# Minibinder design against a Sphingomonas JAB domain-containing protein

The target was a JAB domain-containing protein from Sphingomonas.

Target sequence: MPYAVPSHLASVADARALFGMIADARREIAVIAYLAADHRLIGLDYVVGTRDSVEVAPRLVVSGALRHGARQVVMAHNHPSGDPRPSPADLAHARRLAQALHPIEVRLADQLILAGPATISLRALGLL

Starting binder sequence: MNEKLEKIFDKLYELSVEEAKKELEKMSIEELKEFLKFLAKKFSGEDPKDYKIGSVSAGYATPQIVLIALGIVVKKEEEQ

This is the structural model for those sequences.
Amino acid sequence: MPYAVPSHLASVADARALFGMIADARREIAVIAYLAADHRLIGLDYVVGTRDSVEVAPRLVVSGALRHGARQVVMAHNHPSGDPRPSPADLAHARRLAQALHPIEVRLADQLILAGPATISLRALGLL
Amino acid sequence: MNEKLEKIFDKLYELSVEEAKKELEKMSIEELKEFLKFLAKKFSGEDPKDYKIGSVSAGYATPQIVLIALGIVVKKEEEQ
Repeated sequence: MPYAVPSHLASVADARALFGMIADARREIAVIAYLAADHRLIGLDYVVGTRDSVEVAPRLVVSGALRHGARQVVMAHNHPSGDPRPSPADLAHARRLAQALHPIEVRLADQLILAGPATISLRALGLL
Repeated sequence: MNEKLEKIFDKLYELSVEEAKKELEKMSIEELKEFLKFLAKKFSGEDPKDYKIGSVSAGYATPQIVLIALGIVVKKEEEQ
């Protein structure tokens, strides 16, 4: 168990090792990983949504980042449909979240979408 | 109830991911919900009223255990 997930989430592969555990969930689950400046995982929040949506208010992530003393955040959610493509709502939320975190000097390092074996990184696509 | 849940957590912490999934699959929906709330309280200090939202600090494989348990309880609820 402890050796299945890296202590640091420095790459998409590291993040997949943790977030992949919800990739096949039958509802959307959002997971927020709080990281130190060196990418060390320090805390995790989660929200269970519906079959086709999950809502995470940016202020909850801001509060969590302050509570954990995080310098970076990686957010992920799954698509039970099996379609990993980000929706317009996914993109809007990611940008809103990054804007909310900026004033407290917390970087939204990435937002991932998981659909079965597929992982989409918004940062890798140039959409953050 | 908390003593039982502590023993379950201690057992899961020593198992592989595959073995932990098998153990968690044996639990009822209500036991899984109580287990998730127990973990959130234990590792965040907050007493959540709902299993669907929670927070844990990183340590003792807690992030992995929580995510596995979440996937299982959601799966069982959708099968009803």

All structures and binding effects described here were predicted by computation, not measured in a laboratory.

## Round 1: G54I and G71M

The starting design served as the first template, meaning the best design so far. Its strand residue Gly54 made a backbone hydrogen bond with target Tyr46, while Gly71, in helix 4, had no stable contact. The predicted binding outlook for G54I with G71M was positive, and this variant became the template.

Ile54 kept the bond and also lay against Tyr46, while Met71 reached target Met21, Ile22, Asp24 and Ala25. Both replacements probably covered surface that glycine had left bare, although their contributions could not be separated.

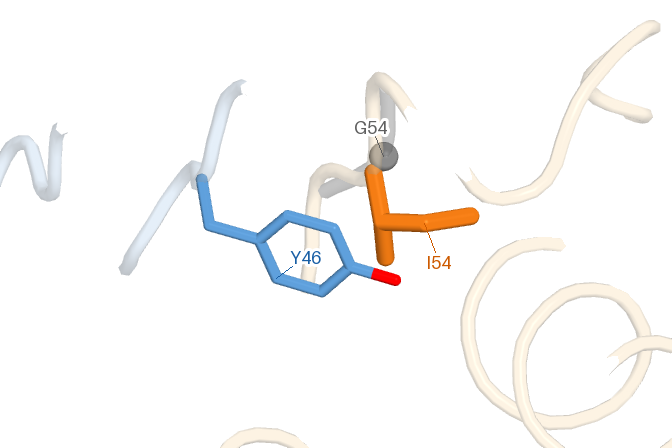
G54I beside target Tyr46, with the old side chain gray, the new one orange and target residues blue. Here and below, any dashes link polar atoms that lie close in one sampled model; the description keeps to bonds found in a majority of the models.

## Round 2: E14S and L67N

Binder Glu14, in helix 1, grazed target Met1, and Leu67, in helix 4, sat among target Leu18, Phe19, Met21, Leu44 and Tyr46. As a result of E14S and L67N, predicted affinity fell, and the template was kept.

Ser14 remained marginal. Asn67 touched Met21 and hydrogen-bonded to Tyr46 but lost the other contacts. A polar amide was probably a poor match for this hydrophobic patch.

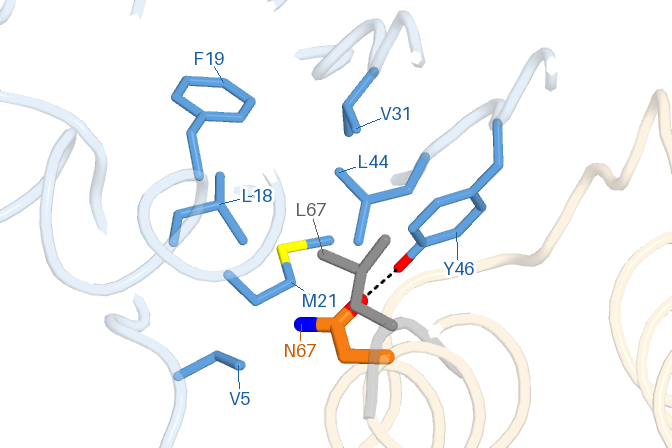
L67N among target Val5, Leu18, Phe19, Met21, Val31, Leu44 and Tyr46.

## Round 3: V17P and P63A

Binder Val17, in helix 2, touched target Tyr3, and Pro63, in helix 4, touched target Leu41 and Leu44. Placed in the template, V17P and P63A appeared favorable to predicted binding, and both were carried forward.

Pro17 still met Tyr3, and Ala63 kept only Leu44. Nearby, binder Val56 gained contact with Leu44, while binder Ser57 and Ala58 gained hydrogen bonds to target His68 and Gly43, respectively. Removing the rigid proline at 63 may have let this segment settle, though neither replacement was tested alone.

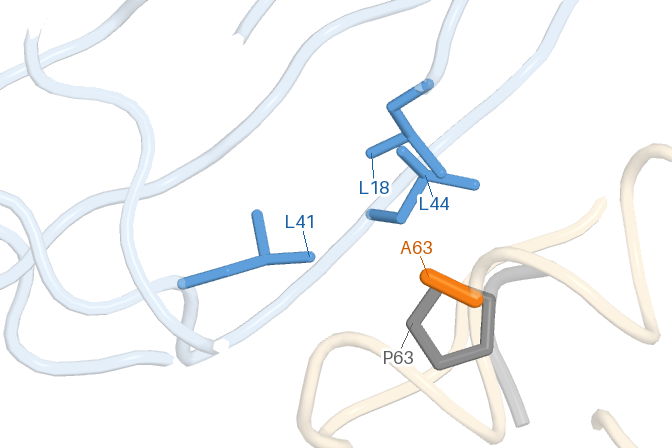
P63A near target Leu18, Leu41 and Leu44.

## Round 4: I54F and V74D

Binder Ile54 lay against target Tyr46, and Val74, in helix 4, against target Ile29. The binder bearing I54F and V74D was predicted to stick less well than the template and was dropped.

Phe54 preserved the Tyr46 contacts. Asp74 left Ile29, touched target Ala25, and formed a hydrogen bond to the target's Arg26 backbone and a salt bridge with its Arg27. These bonds may not have repaid the cost of stripping water from a carboxylate.

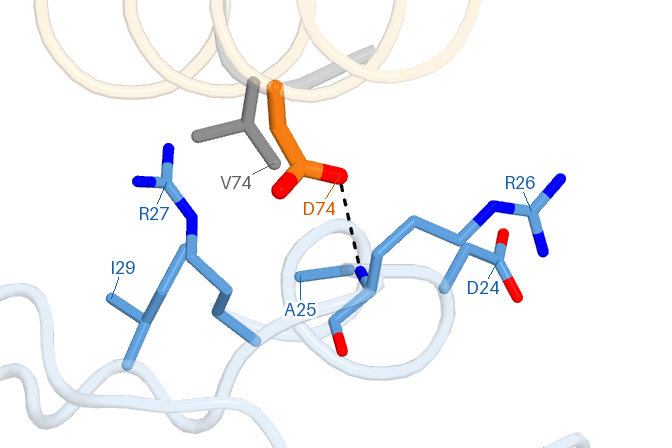
V74D near target Asp24, Ala25, Arg26, Arg27 and Ile29.

## Round 5: L67M and M71W

Binder Leu67 contacted target Leu18, Met21 and Leu44, while Met71 contacted target Met21, Ile22 and Ala25. The computed outlook for L67M with M71W was neutral, so the template stood.

Met67 traded Leu18 for target Phe19 and Val31, and Trp71 traded Ile22 for target Asp24. Unlike asparagine, methionine kept position 67 hydrophobic, which probably explained its acceptance.

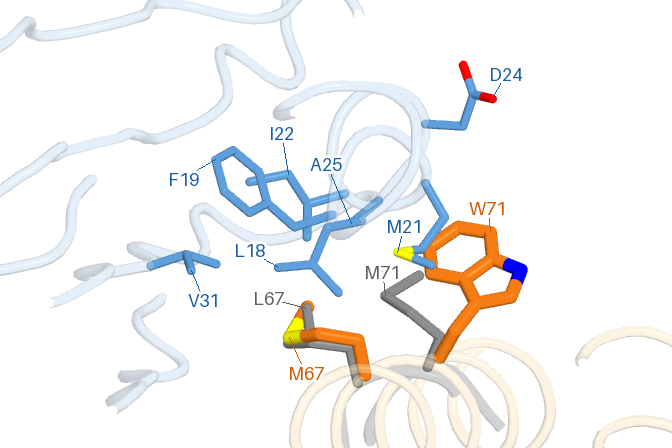
L67M and M71W near target Leu18, Phe19, Met21, Ile22, Asp24, Ala25 and Val31.

## Round 6: E14Q and A58L

Binder Glu14 brushed target Met1 and Pro2, and the loop residue Ala58 made backbone hydrogen bonds with target Ile42 and Gly43. With E14Q and A58L, predicted affinity dropped sharply, and the pair was discarded.

Gln14 had no lasting contact. Leu58 pressed against target Gly43 and Leu44, but the Gly43 bond disappeared. Its bulk probably disturbed the close approach of the backbones.

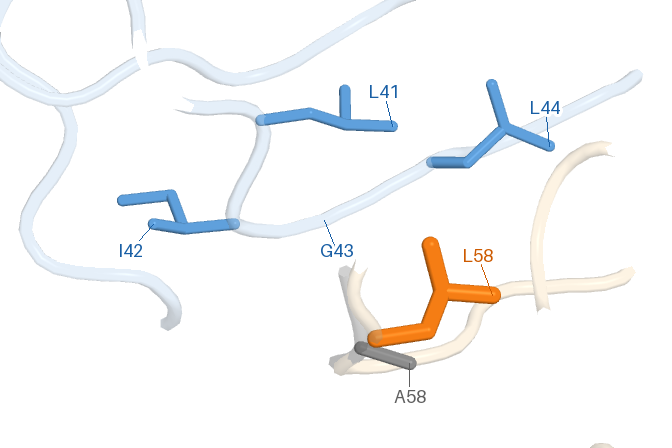
A58L beside target Leu41, Ile42, Gly43 and Leu44.

## Round 7: Y51F and M71Y

Binder Tyr51, in a loop, shared a backbone-mediated hydrogen bond with target Tyr46, and Met71 covered target Met21, Ile22 and Ala25. Y51F and M71Y seemed inconsequential for predicted binding and were not adopted.

Phe51 kept the bond, so the hydroxyl appeared dispensable. Tyr71 retained Met21 and hydrogen-bonded to target Asp24 but lost Ile22 and Ala25, perhaps an even exchange.

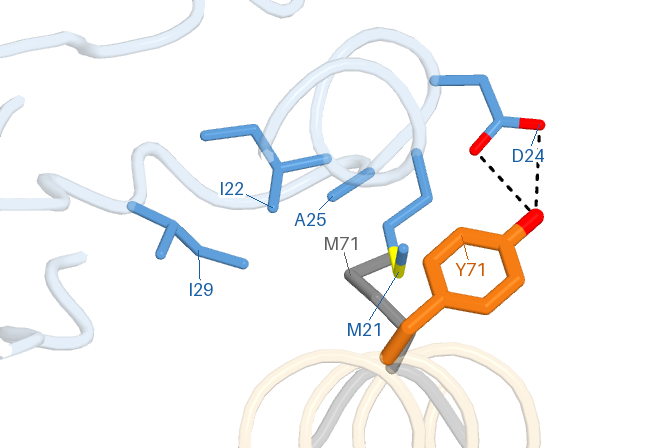
M71Y near target Met21, Ile22, Asp24, Ala25 and Ile29.

## Round 8: Y13L and I54V

Binder Tyr13, in helix 1, only skimmed target Met1, while Ile54 met target Tyr46 through both backbone and side chain. The binder bearing Y13L and I54V was expected to stick about as well as the template, which stayed in place.

Leu13 made no stable contact, and Val54 kept both interactions. A smaller beta-branched residue, well suited to a strand, apparently sufficed.

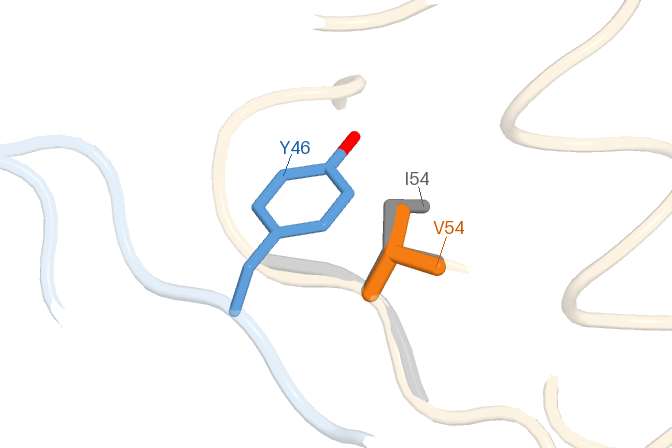
I54V beside target Tyr46.

## Round 9: K52I and L70I

Binder Lys52, in a loop, touched target Val48 and paired with its backbone, but lay near the like-charged target Arg27. Leu70, in helix 4, spanned target Ile29, Tyr46 and Val48. The predicted outlook for K52I with L70I was strongly negative, and neither was kept.

Ile52 retained the Val48 contacts without the repulsion, but Ile70 reached only Tyr46. Binder Tyr51 and Ala58 also lost their hydrogen bonds to the target. Branching closer to the backbone at 70 may have spoiled the fit, although K52I could have contributed.

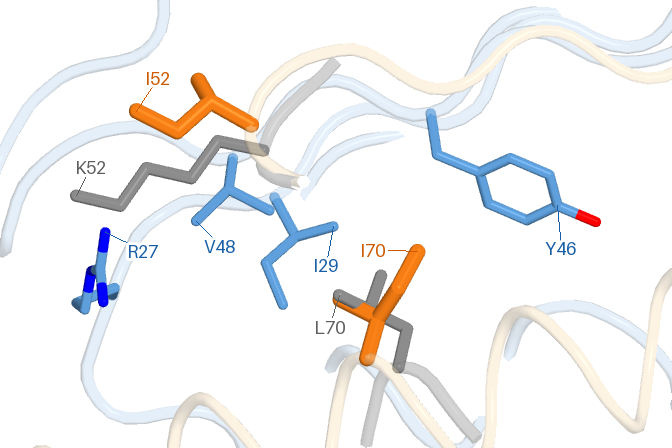
K52I and L70I near target Arg27, Ile29, Tyr46 and Val48.

## Round 10: E14K and I68R

Binder Glu14 lightly touched target Met1 and Pro2, and Ile68, in helix 4, rested on target Met21. After E14K and I68R, predicted affinity was essentially unchanged, and the template was retained.

Lys14 only grazed Pro2. Arg68 still met Met21, plausibly through its aliphatic stem, leaving the charged tip in water.

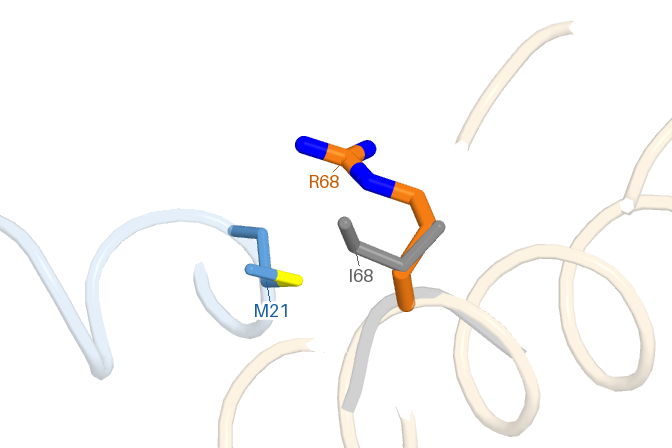
I68R beside target Met21.

## Round 11: Y51F and E78A

Binder Tyr51 bonded to target Tyr46, while Glu78, late in helix 4, lay against target Arg26 and hydrogen-bonded to its backbone. In the model, Y51F and E78A seemed to matter little for binding, so they were not carried forward.

Phe51 again kept its bond, whereas Ala78 merely brushed Arg26. The lost hydrogen bond was probably exposed enough for water to replace it.

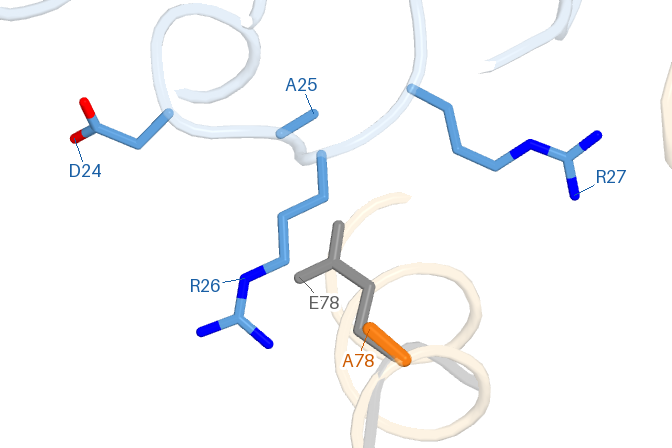
E78A near target Asp24, Ala25, Arg26 and Arg27.

## Round 12: E14R and K75E

Binder Glu14 skirted target Met1 and Pro2, and Lys75, in helix 4, hydrogen-bonded to the backbone of target Asp24. The binder bearing E14R and K75E was predicted to hold on about as well as the template, which remained.

Neither new residue made a lasting contact. Tolerance of both charge reversals suggested that these positions were peripheral.

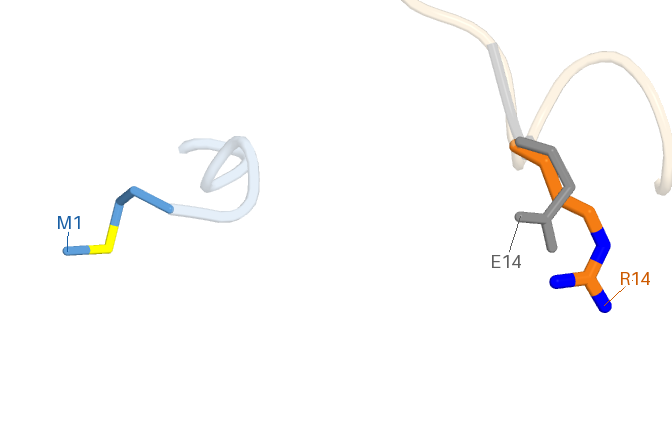
E14R near target Met1.

## Round 13: G59M and V74Y

Binder Gly59, in a loop, grazed target Leu41, and Val74 touched target Ile29. The computed binding outlook for G59M with V74Y was very poor, and the variant was set aside.

Met59 found no stable partner, and Tyr74 moved to target Arg27 and Val48. Binder Lys52 lost its side-chain contact with Val48, and Tyr51 its bond to target Tyr46. The ring may have crowded that loop, or the loop at 59 may have needed glycine's flexibility.

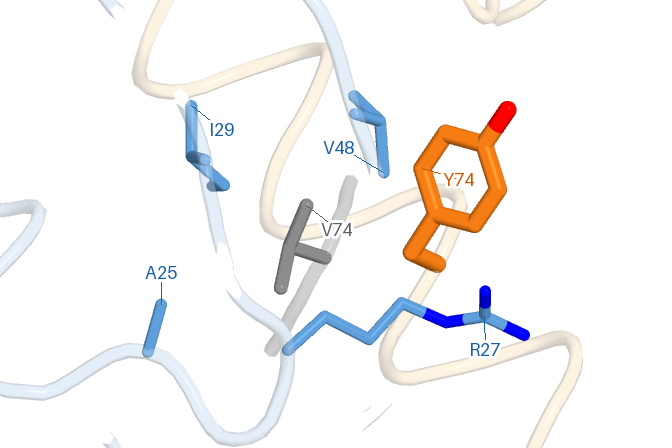
V74Y near target Ala25, Arg27, Ile29 and Val48.

## Round 14: A61V and A63H

In helix 4 of the binder, Ala61 brushed target Met1 and Val5, and Ala63 rested on target Leu44. A61V and A63H brought a large loss of predicted affinity and were not kept.

Val61 had no stable contact. His63 kept Leu44 and hydrogen-bonded to target Tyr46, but binder Val56 lost Leu44 and Tyr51 lost its Tyr46 bond. The larger side chains probably shifted the binder's helix and strand against each other.

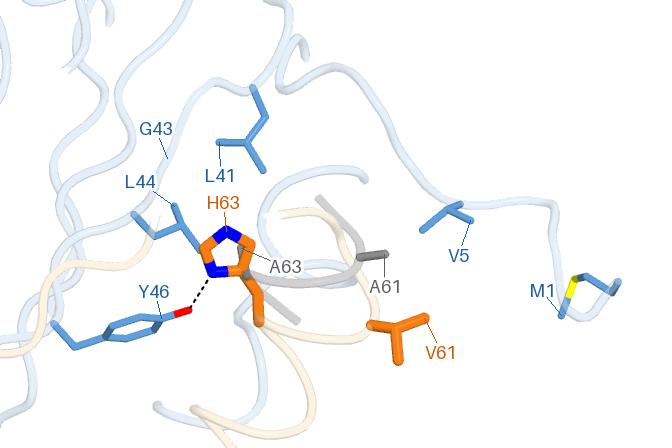
A63H and A61V near target Met1, Val5, Leu41, Gly43, Leu44 and Tyr46.

## Round 15: L36G and E77I

Binder Leu36, in helix 3, touched target Tyr46, and Glu77, in helix 4, formed a salt bridge with target Arg27. L36G and E77I appeared highly unfavorable to predicted binding, so the template stood.

Both positions lost their contacts, and binder Ile53 no longer met target Val47. Glycine may also have weakened helix 3, so the salt bridge's own value remained unclear.

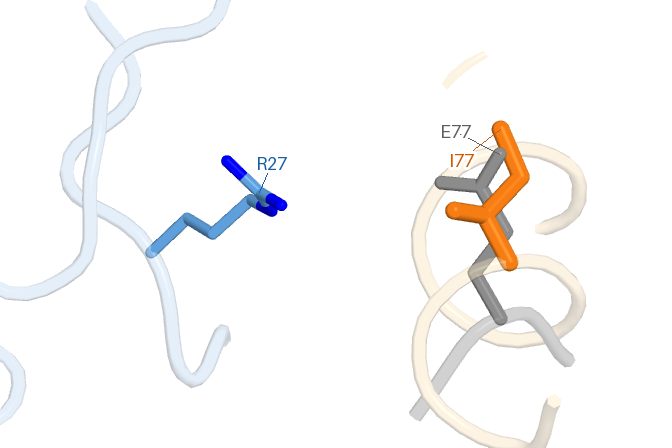
E77I near target Arg27.

## Round 16: S55M and Y60V

Binder Ser55, in the strand, hydrogen-bonded to target Asp45 and Arg67. Tyr60, in helix 4, spread over target Pro6, Ser7, Leu9, Leu18 and Leu41. The binder bearing S55M and Y60V was expected to stick less well than the template and was dropped.

Met55 touched Asp45 without either bond, and Val60 fell short of Leu9 and Leu18. Lost polar pairing, reduced hydrophobic coverage or both could have been responsible.

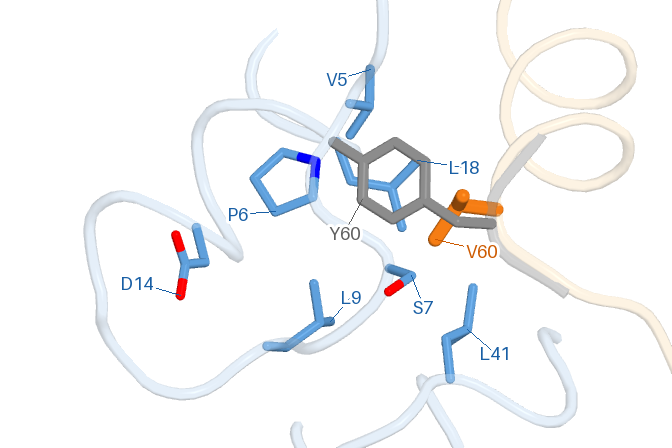
Y60V near target Val5, Pro6, Ser7, Leu9, Asp14, Leu18 and Leu41.

## Round 17: I53Y and V56N

In the binder's strand, Ile53 touched target Val47, while Val56 touched target Leu44 and paired with its backbone. The predicted outlook for I53Y with V56N was negative, leaving the template unchanged.

Tyr53 still met Val47. Asn56 kept the backbone bond but lost the side-chain contact, suggesting that Leu44 preferred a nonpolar neighbor.

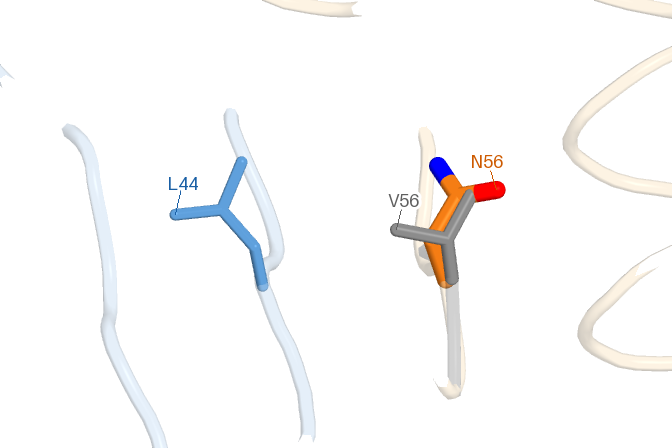
V56N beside target Leu44.

## The final design

The best design came from round 3 and carried V17P, G54I, P63A and G71M. It was predicted to bind far better than the start, with a confidently modelled interface.

Final binder sequence: MNEKLEKIFDKLYELSPEEAKKELEKMSIEELKEFLKFLAKKFSGEDPKDYKIISVSAGYATAQIVLIALMIVVKKEEEQ

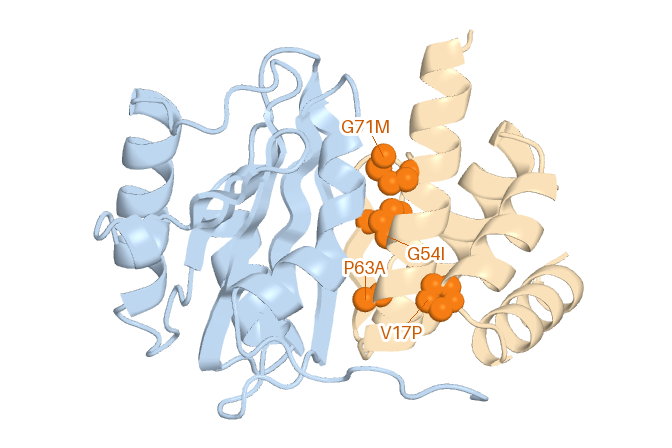
The final complex, with the target pale blue, the binder pale orange and side chains that differ from the start as orange spheres.

## What the predictions favored

Because replacements came in pairs, preferences at single positions remained inferences. The predictions favored a binder segment at 52–58 paired by its backbone with the target from Val48 to Ile42. It suited isoleucine or valine at 54, serine at 55 facing target Asp45 and Arg67, nonpolar valine at 56 and a small residue at 58.

Binder helix 4 supplied most of the hydrophobic coverage. The favored residues were tyrosine at 60, alanine at 61 and 63, leucine or methionine at 67 against target Met21 and Leu44, leucine at 70 and valine at 74. Methionine or a large aromatic served at 71. Binder Leu36 beside target Tyr46 and Glu77 opposite target Arg27 were worth keeping, whereas positions 13, 14, 68, 75 and 78 tolerated change.

The predictions argued against polar side chains at 56 and 67, added bulk around 58–63, and aspartate or tyrosine at 74. New hydrogen bonds did not rescue variants that disturbed the hydrophobic fit or the backbone pairing.